The target is a bacterial DUF4440 domain-containing protein.

Target sequence: MLNVLTISEMTATRAAIIGLRTNNDFIAGSKAVLIQSLKEKMANGIAHFLFIKKSGEVREAWGTLNKSLVAKYINGRGVSREVFFTTAYFDVEKGAWRSFRWESIISIL

Starting minibinder sequence: GDDDDDDDDDIDGYTEEEEIEMVAVKLVAWARTGKFDEKSSKKELKKYSKKEKKAIEKIALKFAKKLSKFQPINLKALILIIKKIVQ

Backbone model:
């Protein structure tokens, strides 16, 4: 869906979506930058981060997008979740693909 | 003890509302690049009813306006392209 966009265009897209959902453009910009940083960390290894589940609970996650670590788990389903305004990651604790809604990101630890 | 499902963010499918949002954002993403095939985009939208197309347009225009807050864009041109494709 969004593969024609540059990194800066994609970050602005995430910010706009988060802004529409939260009605707070400052928080939206901050979260969009945080998500891009998180994806870069996960491309290079395992990242430790927090987000809020739909239930309202805080999820503490260990996730990766590193090609070597996830090669045998890639089947095309997990990596296309950006169209739902979520970011997918391989959850190393659960051994499965998971995702978070963009507005749900709290922090990288 | 063997439950590794925390029910958080795996999406089982799309609601109609979610699909309309996805289509609207895709439309804006393609329109803003200027490399977008208008004919193919109109064909893709033909599967949606008149009511659904109006919903798509409304969301696309809201998203485009919000996007202009985060990135310099030609908002007037983008609005015209969105309206042209959805009609």
């Amino acid at each position: 869906m969004l593969n024609v966009l540059t990194i800066s265009e994609m970050t602005a897209t995430r910010a706009a979506i988060i802004g529409l959902r939260t009605n707070n453009d400052f928080i939206a910009g901050s979260k969009a930058v945080l998500i891009q940083s998180l994806k870069e960390k996960m491309a290079n290894g395992i990242a430790h981060f927090l987000f809020i589940k739909k239930s309202g609970e805080v999820r503490e996650a260990w996730g990766t997008l590193n090609k070597s670590l996830v090669a045998k788990y890639i089947n095309g389903r997990g990596v296309s979740r950006e169209v739902f305004f979520t970011t997918a990651y391989f959850d190393v604790e659960k051994g499965a693909w998971r995702s978070f809604r963009w507005e749900s990101i709290i922090s990288i630890l | 003890g063997d439950d590794d499902d925390d029910d958080d963010d795996d999406i089982d499918g799309y609601t109609e509302e979610e699909e309309i949002e996805m289509v609207a954002v895709k439309l804006v993403a393609w329109a803003r690049t200027g490399k977008f095939d208008e004919k193919s985009s109109k064909k893709e939208l033909k599967k949606y009813s008149k009511k659904e197309k109006k919903a798509i347009e409304k969301i696309a225009l809201k998203f485009a306006k919000k996007l202009s807050k985060f990135q310099p864009i030609n908002l007037k041109a983008l609005i015209l392209i969105i309206k042209k494709i959805v009609q």

All structures and binding effects described here are inferred by computation, and none has been observed experimentally.

The first candidate changes the binder's Asp8 to Gly and Arg32 to Tyr, and ranks far worse than the starting design, which remains the baseline. In helix 1, Arg32 lies against target Glu9 and hydrogen-bonds to target Thr13; the tyrosine keeps only the Glu9 contact. Loop position 8 grazes the target before and after, and the binder shifts. Either the lost bond or a more flexible loop could contribute.

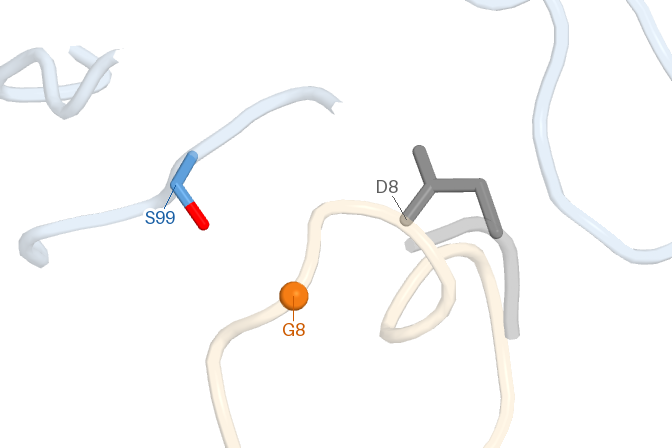
Asp8 to Gly near target Ser99, with the old binder laid onto the new pose; old side chains are gray, new ones orange and target residues blue. Each close-up shows one of several predicted models, with close polar atoms joined by dashes; the discussion ignores those that don't recur across predictions.

With Asp8 to Ser, Ile11 to Leu, Tyr14 to Phe and Phe70 to His, predicted binding is reduced. Phe70, in helix 3, covers target Ala12, Ala15, Ala16 and Asp25, whereas the smaller, more polar histidine reaches only Ala12 and Ala15. Alanines expose a shallow nonpolar surface that plausibly suits a broad hydrophobic ring. In the binder's loop, Leu11 also moves from target Phe84 to Arg81, while Phe14 stays on Phe84.

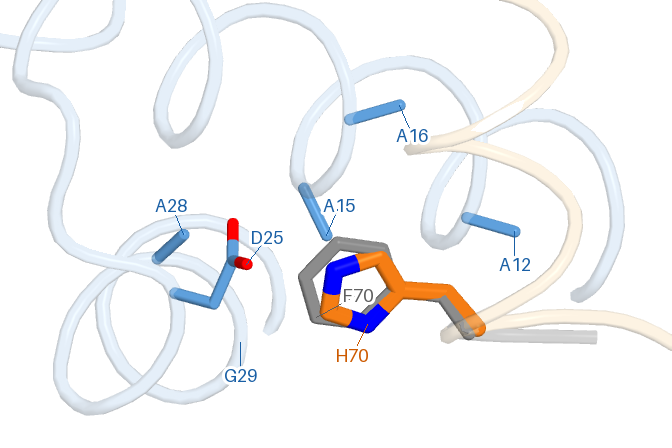
Phe70 to His beside target Ala12, Ala15, Ala16 and Asp25.

Glu21 to Asp, Met22 to Ile, Lys62 to Leu and Lys66 to Glu are together predicted to be strongly deleterious. No reliable complex is modelled, so only the baseline offers clues. There, the binder's Glu21 forms a salt bridge with target Arg21, and its Lys66 another with target Asp25. Shortening the first side chain and reversing the charge of the second may disrupt both pairs.

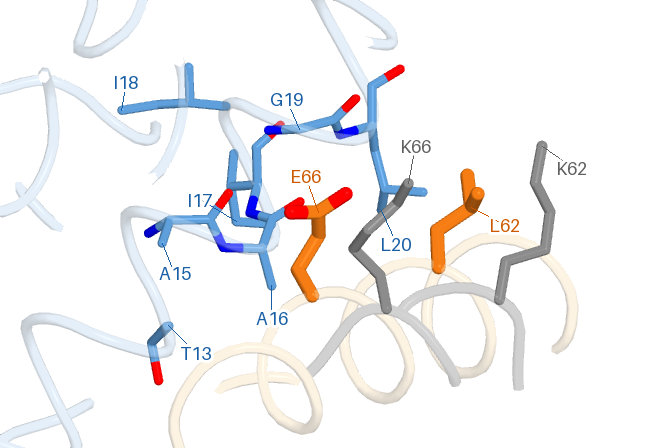
Lys66 to Glu and Lys62 to Leu, laid onto the baseline pose near target Ala16, Gly19 and Leu20.

A candidate carrying Ala29 to Met and Phe63 to Asn ranks much worse, with its placement left uncertain. In the baseline, Phe63 of helix 3 rests on target Thr13, Ala16, Ile17 and Leu20. A small polar amide is probably a poor substitute on this largely hydrophobic patch, although the added bulk at position 29, previously at the fringe of target Leu2 and Leu5, may also matter.

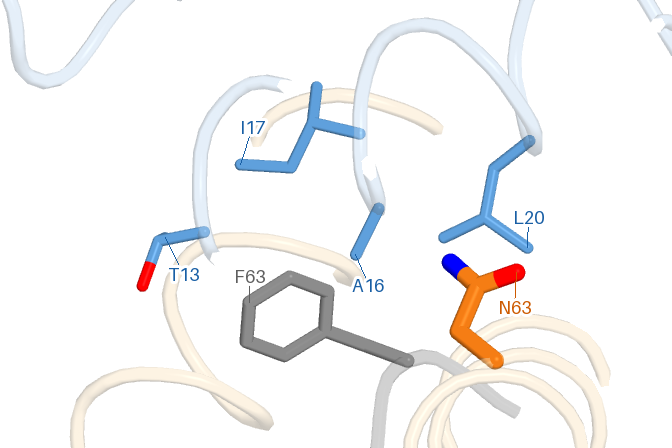
Phe63 to Asn by target Thr13, Ala16, Ile17 and Leu20.

Predicted binding is reduced by Phe63 to Leu with Lys66 to Arg. Leucine retains target Ala16 and Ile17 but no longer reaches Thr13 or Leu20. The arginine preserves the salt bridge to target Asp25 and adds hydrogen bonds to Asn23 and the Gly19 backbone. One reading is that extra polar bonds, which must compete with water, do not repay the lost hydrophobic coverage.

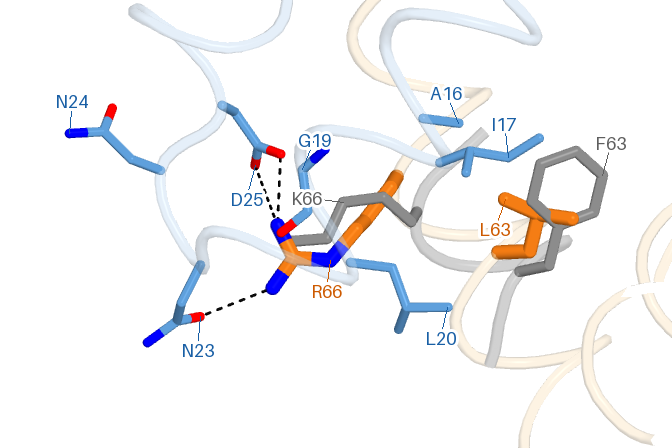
Lys66 to Arg and Phe63 to Leu, with target Ala16, Ile17, Gly19, Leu20, Asn23 and Asp25.

Combining Met22 to Val, Lys26 to Tyr, Lys66 to Tyr and Phe70 to Lys gives a candidate that ranks far below the baseline. The model finds no dependable binding arrangement. Tyr66 cannot supply the positive charge that paired with target Asp25, and Lys70 brings a charge where a ring covered the target's alanines. Valine also shortens a side chain that spanned target Val83, Phe84 and Phe85.

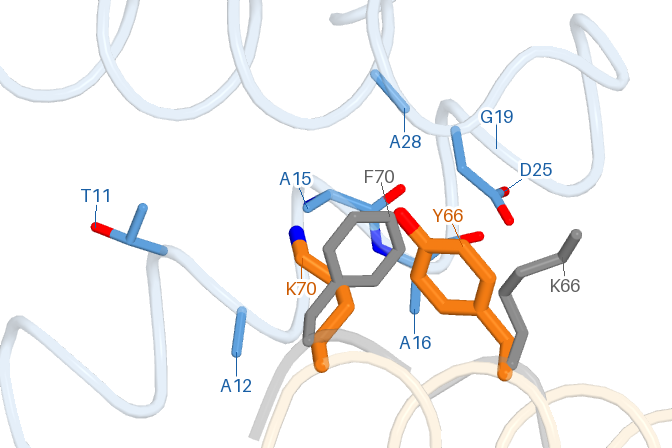
Lys66 to Tyr and Phe70 to Lys, laid onto the baseline pose near target Ala12, Ala15, Ala16 and Asp25.

Tyr14 to Leu, Thr33 to Tyr, Phe63 to Lys and Gln71 to His sharply reduce predicted binding. Again the complex is too uncertain to yield new contacts. Lys63 is a reasonable suspect, because burying a charge against target Ile17 and Leu20 would be costly, but the other replacements cannot be cleared.

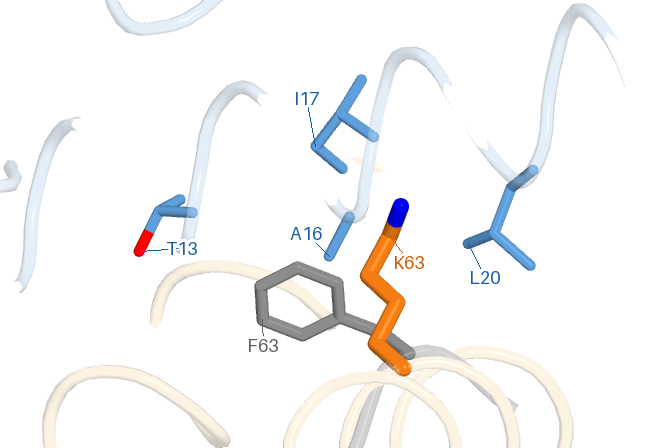
Phe63 to Lys, laid onto the baseline pose by target Thr13, Ala16, Ile17 and Leu20.

The set of Met22 to Val, Arg32 to Lys, Phe70 to Tyr and Gln71 to Pro is predicted to be highly deleterious. It gives no trustworthy docking geometry. Tyrosine adds a hydroxyl near the target's alanine patch, while proline constrains the backbone just after helix 3, where Gln71 touched target Glu9 and Ala12. Even seemingly conservative replacements may add up when several fall on interface positions.

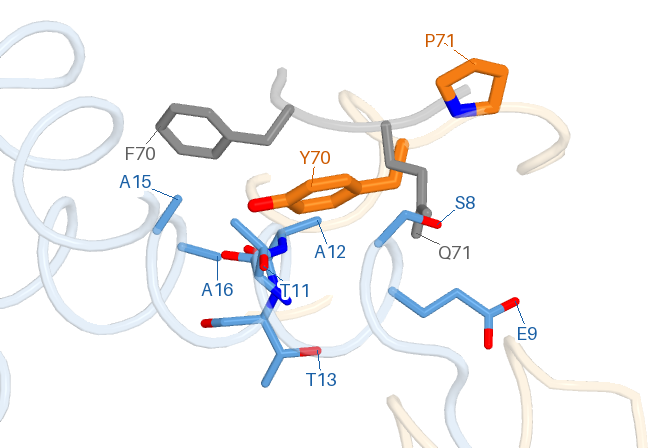
Phe70 to Tyr and Gln71 to Pro, laid onto the baseline pose near target Glu9, Ala12, Ala15 and Ala16.

The candidate with Asp7 to Glu, Asp8 to Tyr, Tyr14 to Phe and Glu21 to Ile ranks worse. Ile21 still meets target Phe85 but cannot form the salt bridge to target Arg21, and the neighbouring binder residue Met22 loses target Phe84. Positions 7 and 8 have little contact before or after, and Phe14 keeps its partner, so helix 1 is the likelier source of the decline.

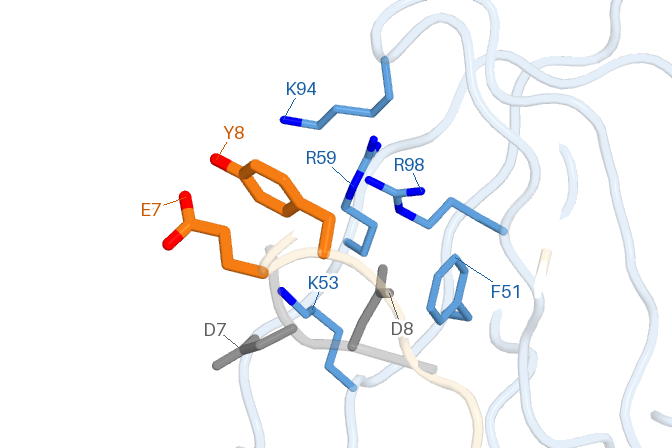
Asp7 to Glu and Asp8 to Tyr near target Lys53 and Arg98.

Asp10 to Asn paired with Lys26 to Arg is predicted to be deleterious. Loop position 10 has no persistent partner in either form, and in helix 1 Arg26 gives up the lysine's contact with target Met1. Such modest differences do not explain the result well.

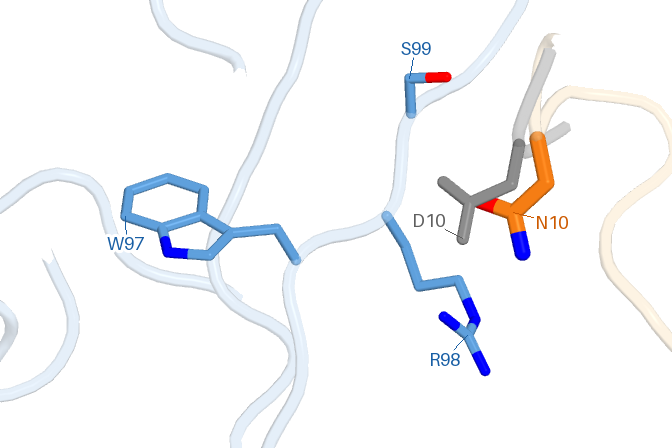
Asp10 to Asn near target Trp97, Arg98 and Ser99.

After Asp6 to Ser and Lys69 to Leu, predicted binding is essentially unchanged, and the baseline is kept. Position 6 loses only a glancing contact with target Lys53. In helix 3, Leu69 lies against target Asp25 without the lysine's salt bridge. That bridge seems dispensable here, perhaps because the binder's Lys66 still pairs with the same aspartate, or because its Arg32 gains a bridge to target Glu9.

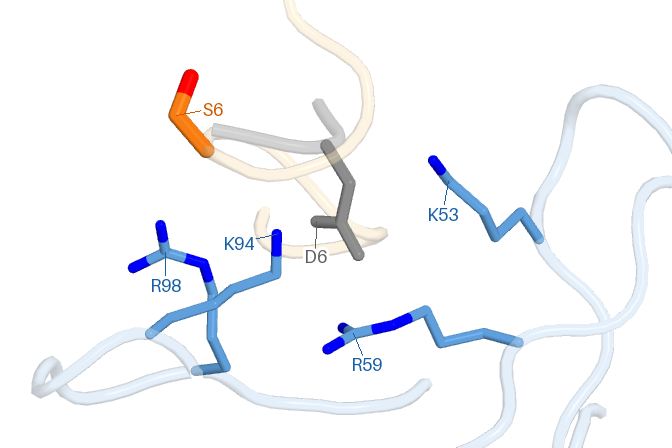
Asp6 to Ser near target Lys53, Arg59, Lys94 and Arg98.

Changing Lys66 to Phe and Phe70 to Asn produces a far worse ranking. No credible bound pose emerges. Helix 3 loses both a charge facing target Asp25 and the ring over the target's alanines, and an aromatic group one turn away apparently cannot make up for them.

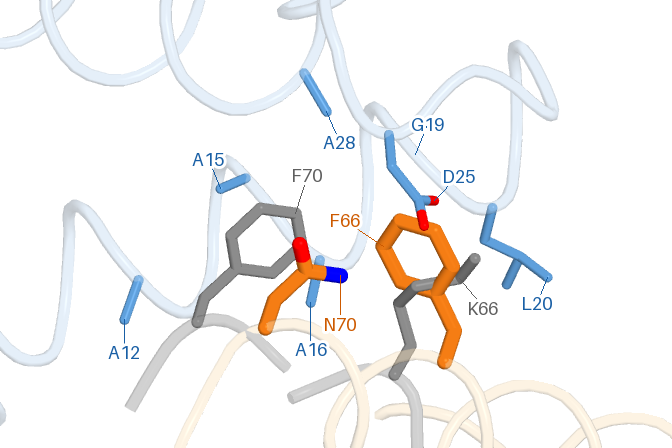
Lys66 to Phe and Phe70 to Asn, with target Ala12, Ala15, Ala16, Leu20 and Asp25.

Asp4 to Asn, Ile11 to Glu, Ala29 to Leu and Gln71 to Met improve predicted binding, and this candidate becomes the baseline. The binder shifts, and Leu29 in helix 1 reaches target Thr13, which the binder's Arg32 and Phe63 now leave. Arg32 forms a salt bridge with target Glu9. Met71 keeps the glutamine's contacts with target Glu9 and Ala12 using a less polar side chain. Asn4 and Glu11 relinquish target Lys94 and Phe84, respectively. Better nonpolar packing along the target helix may explain the gain, but no replacement is isolated.

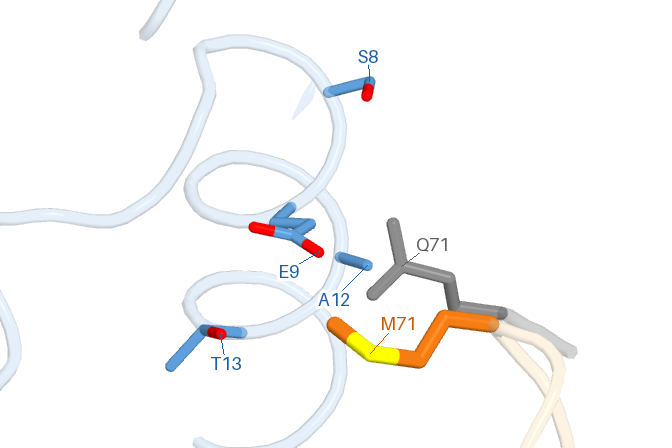
Gln71 to Met beside target Ser8, Glu9, Ala12 and Thr13.

Against this baseline, Val25 to Leu with Phe70 to Leu ranks much worse. Leu25 in helix 1 has the same partners as valine, target Ile17 and Phe85. Leu70 holds target Ala15 and Ala16 but loses Ala12 and Asp25, while the binder's Lys66 leaves Ala16 and its Lys69 loses the Asp25 bridge. Helix 3 appears less well seated without the ring, though crowding by Leu25 is also possible.

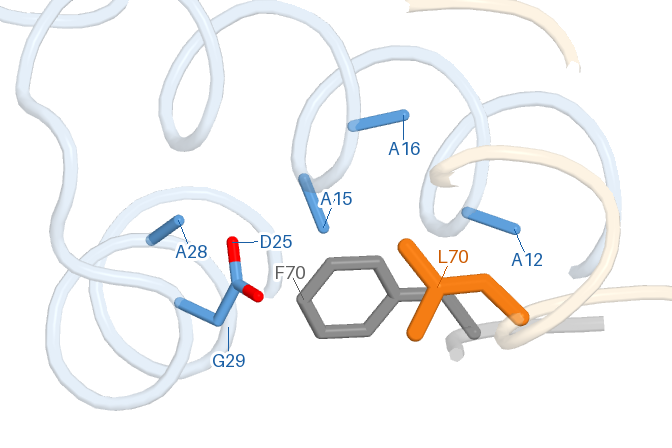
Phe70 to Leu by target Ala12, Ala15, Ala16 and Asp25.

Tyr14 to Leu, Arg32 to Asp, Phe70 to Leu and Met71 to Tyr are predicted to be very deleterious. Asp32 forfeits the salt bridge to target Glu9, whose charge it now shares. Leu70 touches the target's alanines, but its contact with Asp25 disappears, as does the bridge from binder Lys69. Tyr71 trades target Ala12 for a hydrogen bond to Glu9, and Leu14 remains on target Phe84.

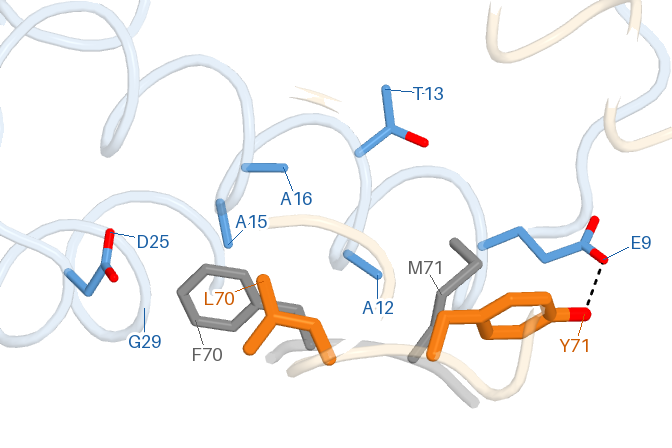
Phe70 to Leu and Met71 to Tyr, with target Glu9, Ala12, Ala15, Ala16 and Asp25.

Predicted binding is greatly reduced by Asp5 to Glu, Asp9 to Gln, Asp10 to Tyr and Phe70 to Ile. In the current baseline, these aspartates form salt bridges with target Lys53, Arg101 and Arg98, respectively. All are lost, although the binder's Asp6 takes over Lys53. Ile70, like leucine, meets the target's alanines but misses Asp25, and the Lys69 bridge again breaks. Both the loop and helix 3 may bear the cost.

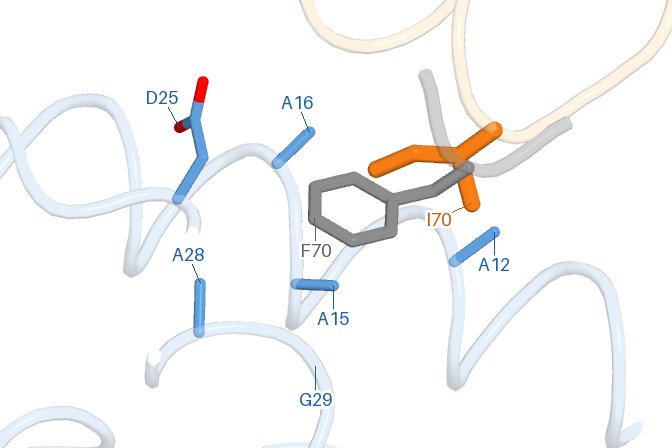
Phe70 to Ile by target Ala12, Ala15, Ala16 and Asp25.

A candidate with Asp6 to Pro and Arg32 to Tyr ranks better and is adopted as the baseline. Tyr32 lies against target Glu9 and hydrogen-bonds to it in place of the salt bridge. The pose shifts, bringing binder Leu67 onto target Ala12. Pro6 has no lasting contact but may restrain the loop. The same tyrosine was part of the much poorer first candidate, where it formed no such bond, so its value may depend on the surrounding replacements, such as nearby Leu29.

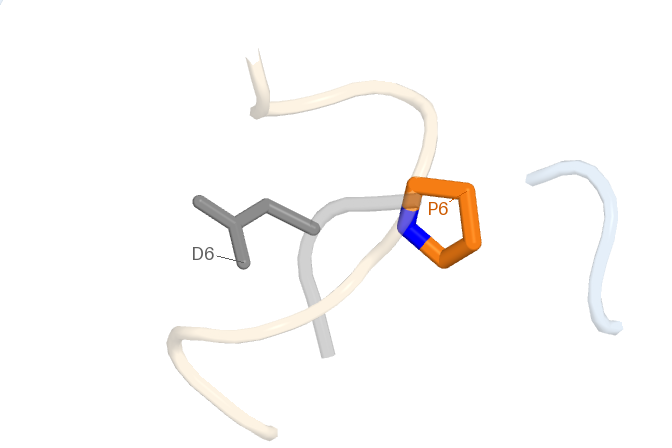
Asp6 to Pro, with the old binder laid onto the new pose and no target residue close enough to draw.

Asp3 to Glu, Asp7 to Glu, Met22 to Leu and Phe70 to Val together rank worse. In a shifted pose, Glu3 loses the salt bridge to target Lys94, and Glu7 loses both a bridge to target Arg101 and a hydrogen bond to the target's Lys54 backbone. Charge is conserved, which suggests that side-chain length matters here. Val70 reaches only target Ala12, whereas Leu22 retains target Phe84 and Phe85.

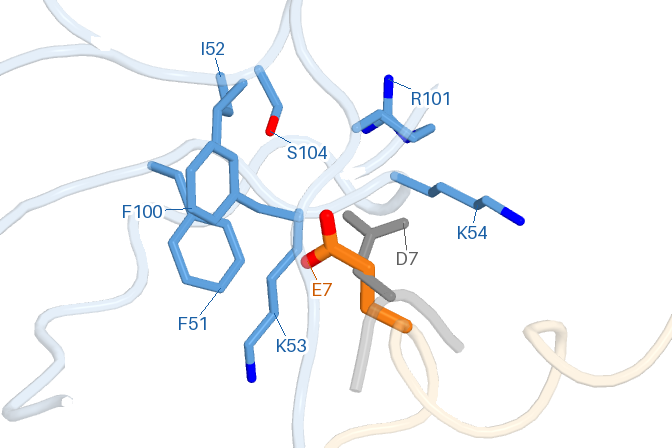
Asp7 to Glu near target Lys53, Lys54 and Arg101.

Asp9 to Val with Met22 to Ile is predicted to be roughly neutral, so the baseline stands. Asp9 has no stable partner in this baseline, and Val9 gains a hydrogen bond to target Arg81 through its backbone. Ile22 preserves the contacts with target Phe84 and Phe85, suggesting that this site accepts another hydrophobic side chain of similar size.

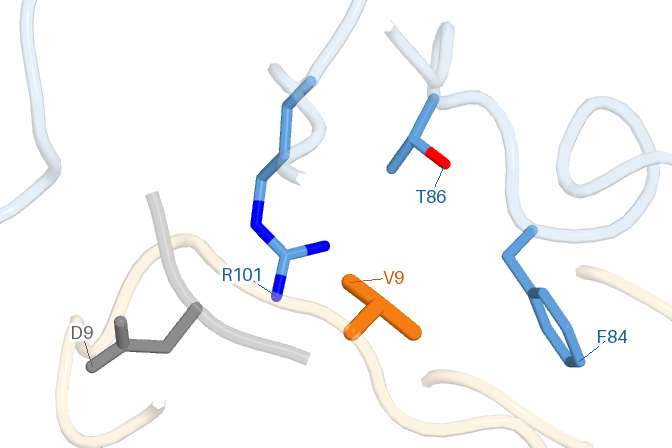
Asp9 to Val near target Phe84, Thr86 and Arg101, with the old binder laid onto the new pose.

The best design overall carries Asp4 to Asn, Asp6 to Pro, Ile11 to Glu, Ala29 to Leu, Arg32 to Tyr and Gln71 to Met. It ranks far better than the start, and its interface is predicted with confidence.

Final sequence: GDDNDPDDDDEDGYTEEEEIEMVAVKLVLWAYTGKFDEKSSKKELKKYSKKEKKAIEKIALKFAKKLSKFMPINLKALILIIKKIVQ

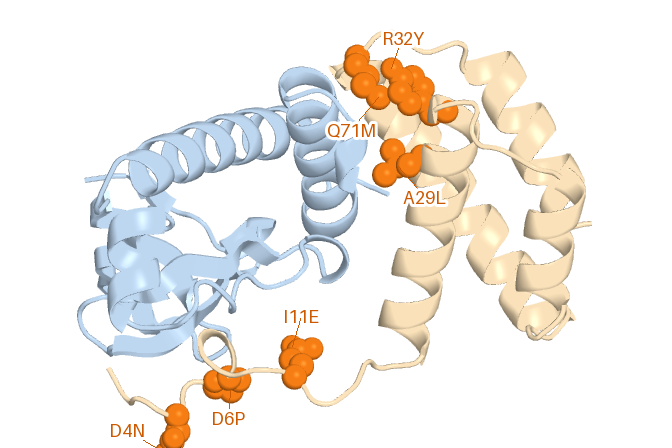
The final complex, with the target pale blue, the binder pale orange and side chains that differ from the start as orange spheres.

The predictions favor broad hydrophobic coverage of the target helix from Ala12 to Leu20. Binder Phe63 covers Ala16, Ile17 and Leu20, Phe70 spans the alanines and reaches Asp25, and Leu67 lies between them. Every candidate replacing either phenylalanine ranks worse, although none changes it alone. The improved designs extend this surface with Leu29 on target Thr13 and Met71 on target Glu9 and Ala12, and the best adds Tyr32 as a hydrogen-bond partner for Glu9. Around target Phe84 and Phe85, the models favor the binder's Tyr14, a compact Val25, and methionine or isoleucine at position 22.

Complementary charges border these patches: binder Lys66 faces target Asp25, and binder Glu21 faces target Arg21, while the charge of Lys69 appears optional. The binder's acidic loop meets the target's basic residues, with Asp3 at Lys94, Asp7 at Arg101 and Glu11 at Lys54, though these pairings vary between poses. The predictions argue against smaller or polar side chains at binder positions 63 and 70, removing the charges at 21 and 66, placing an acid at 32, and lengthening loop aspartates that already have partners.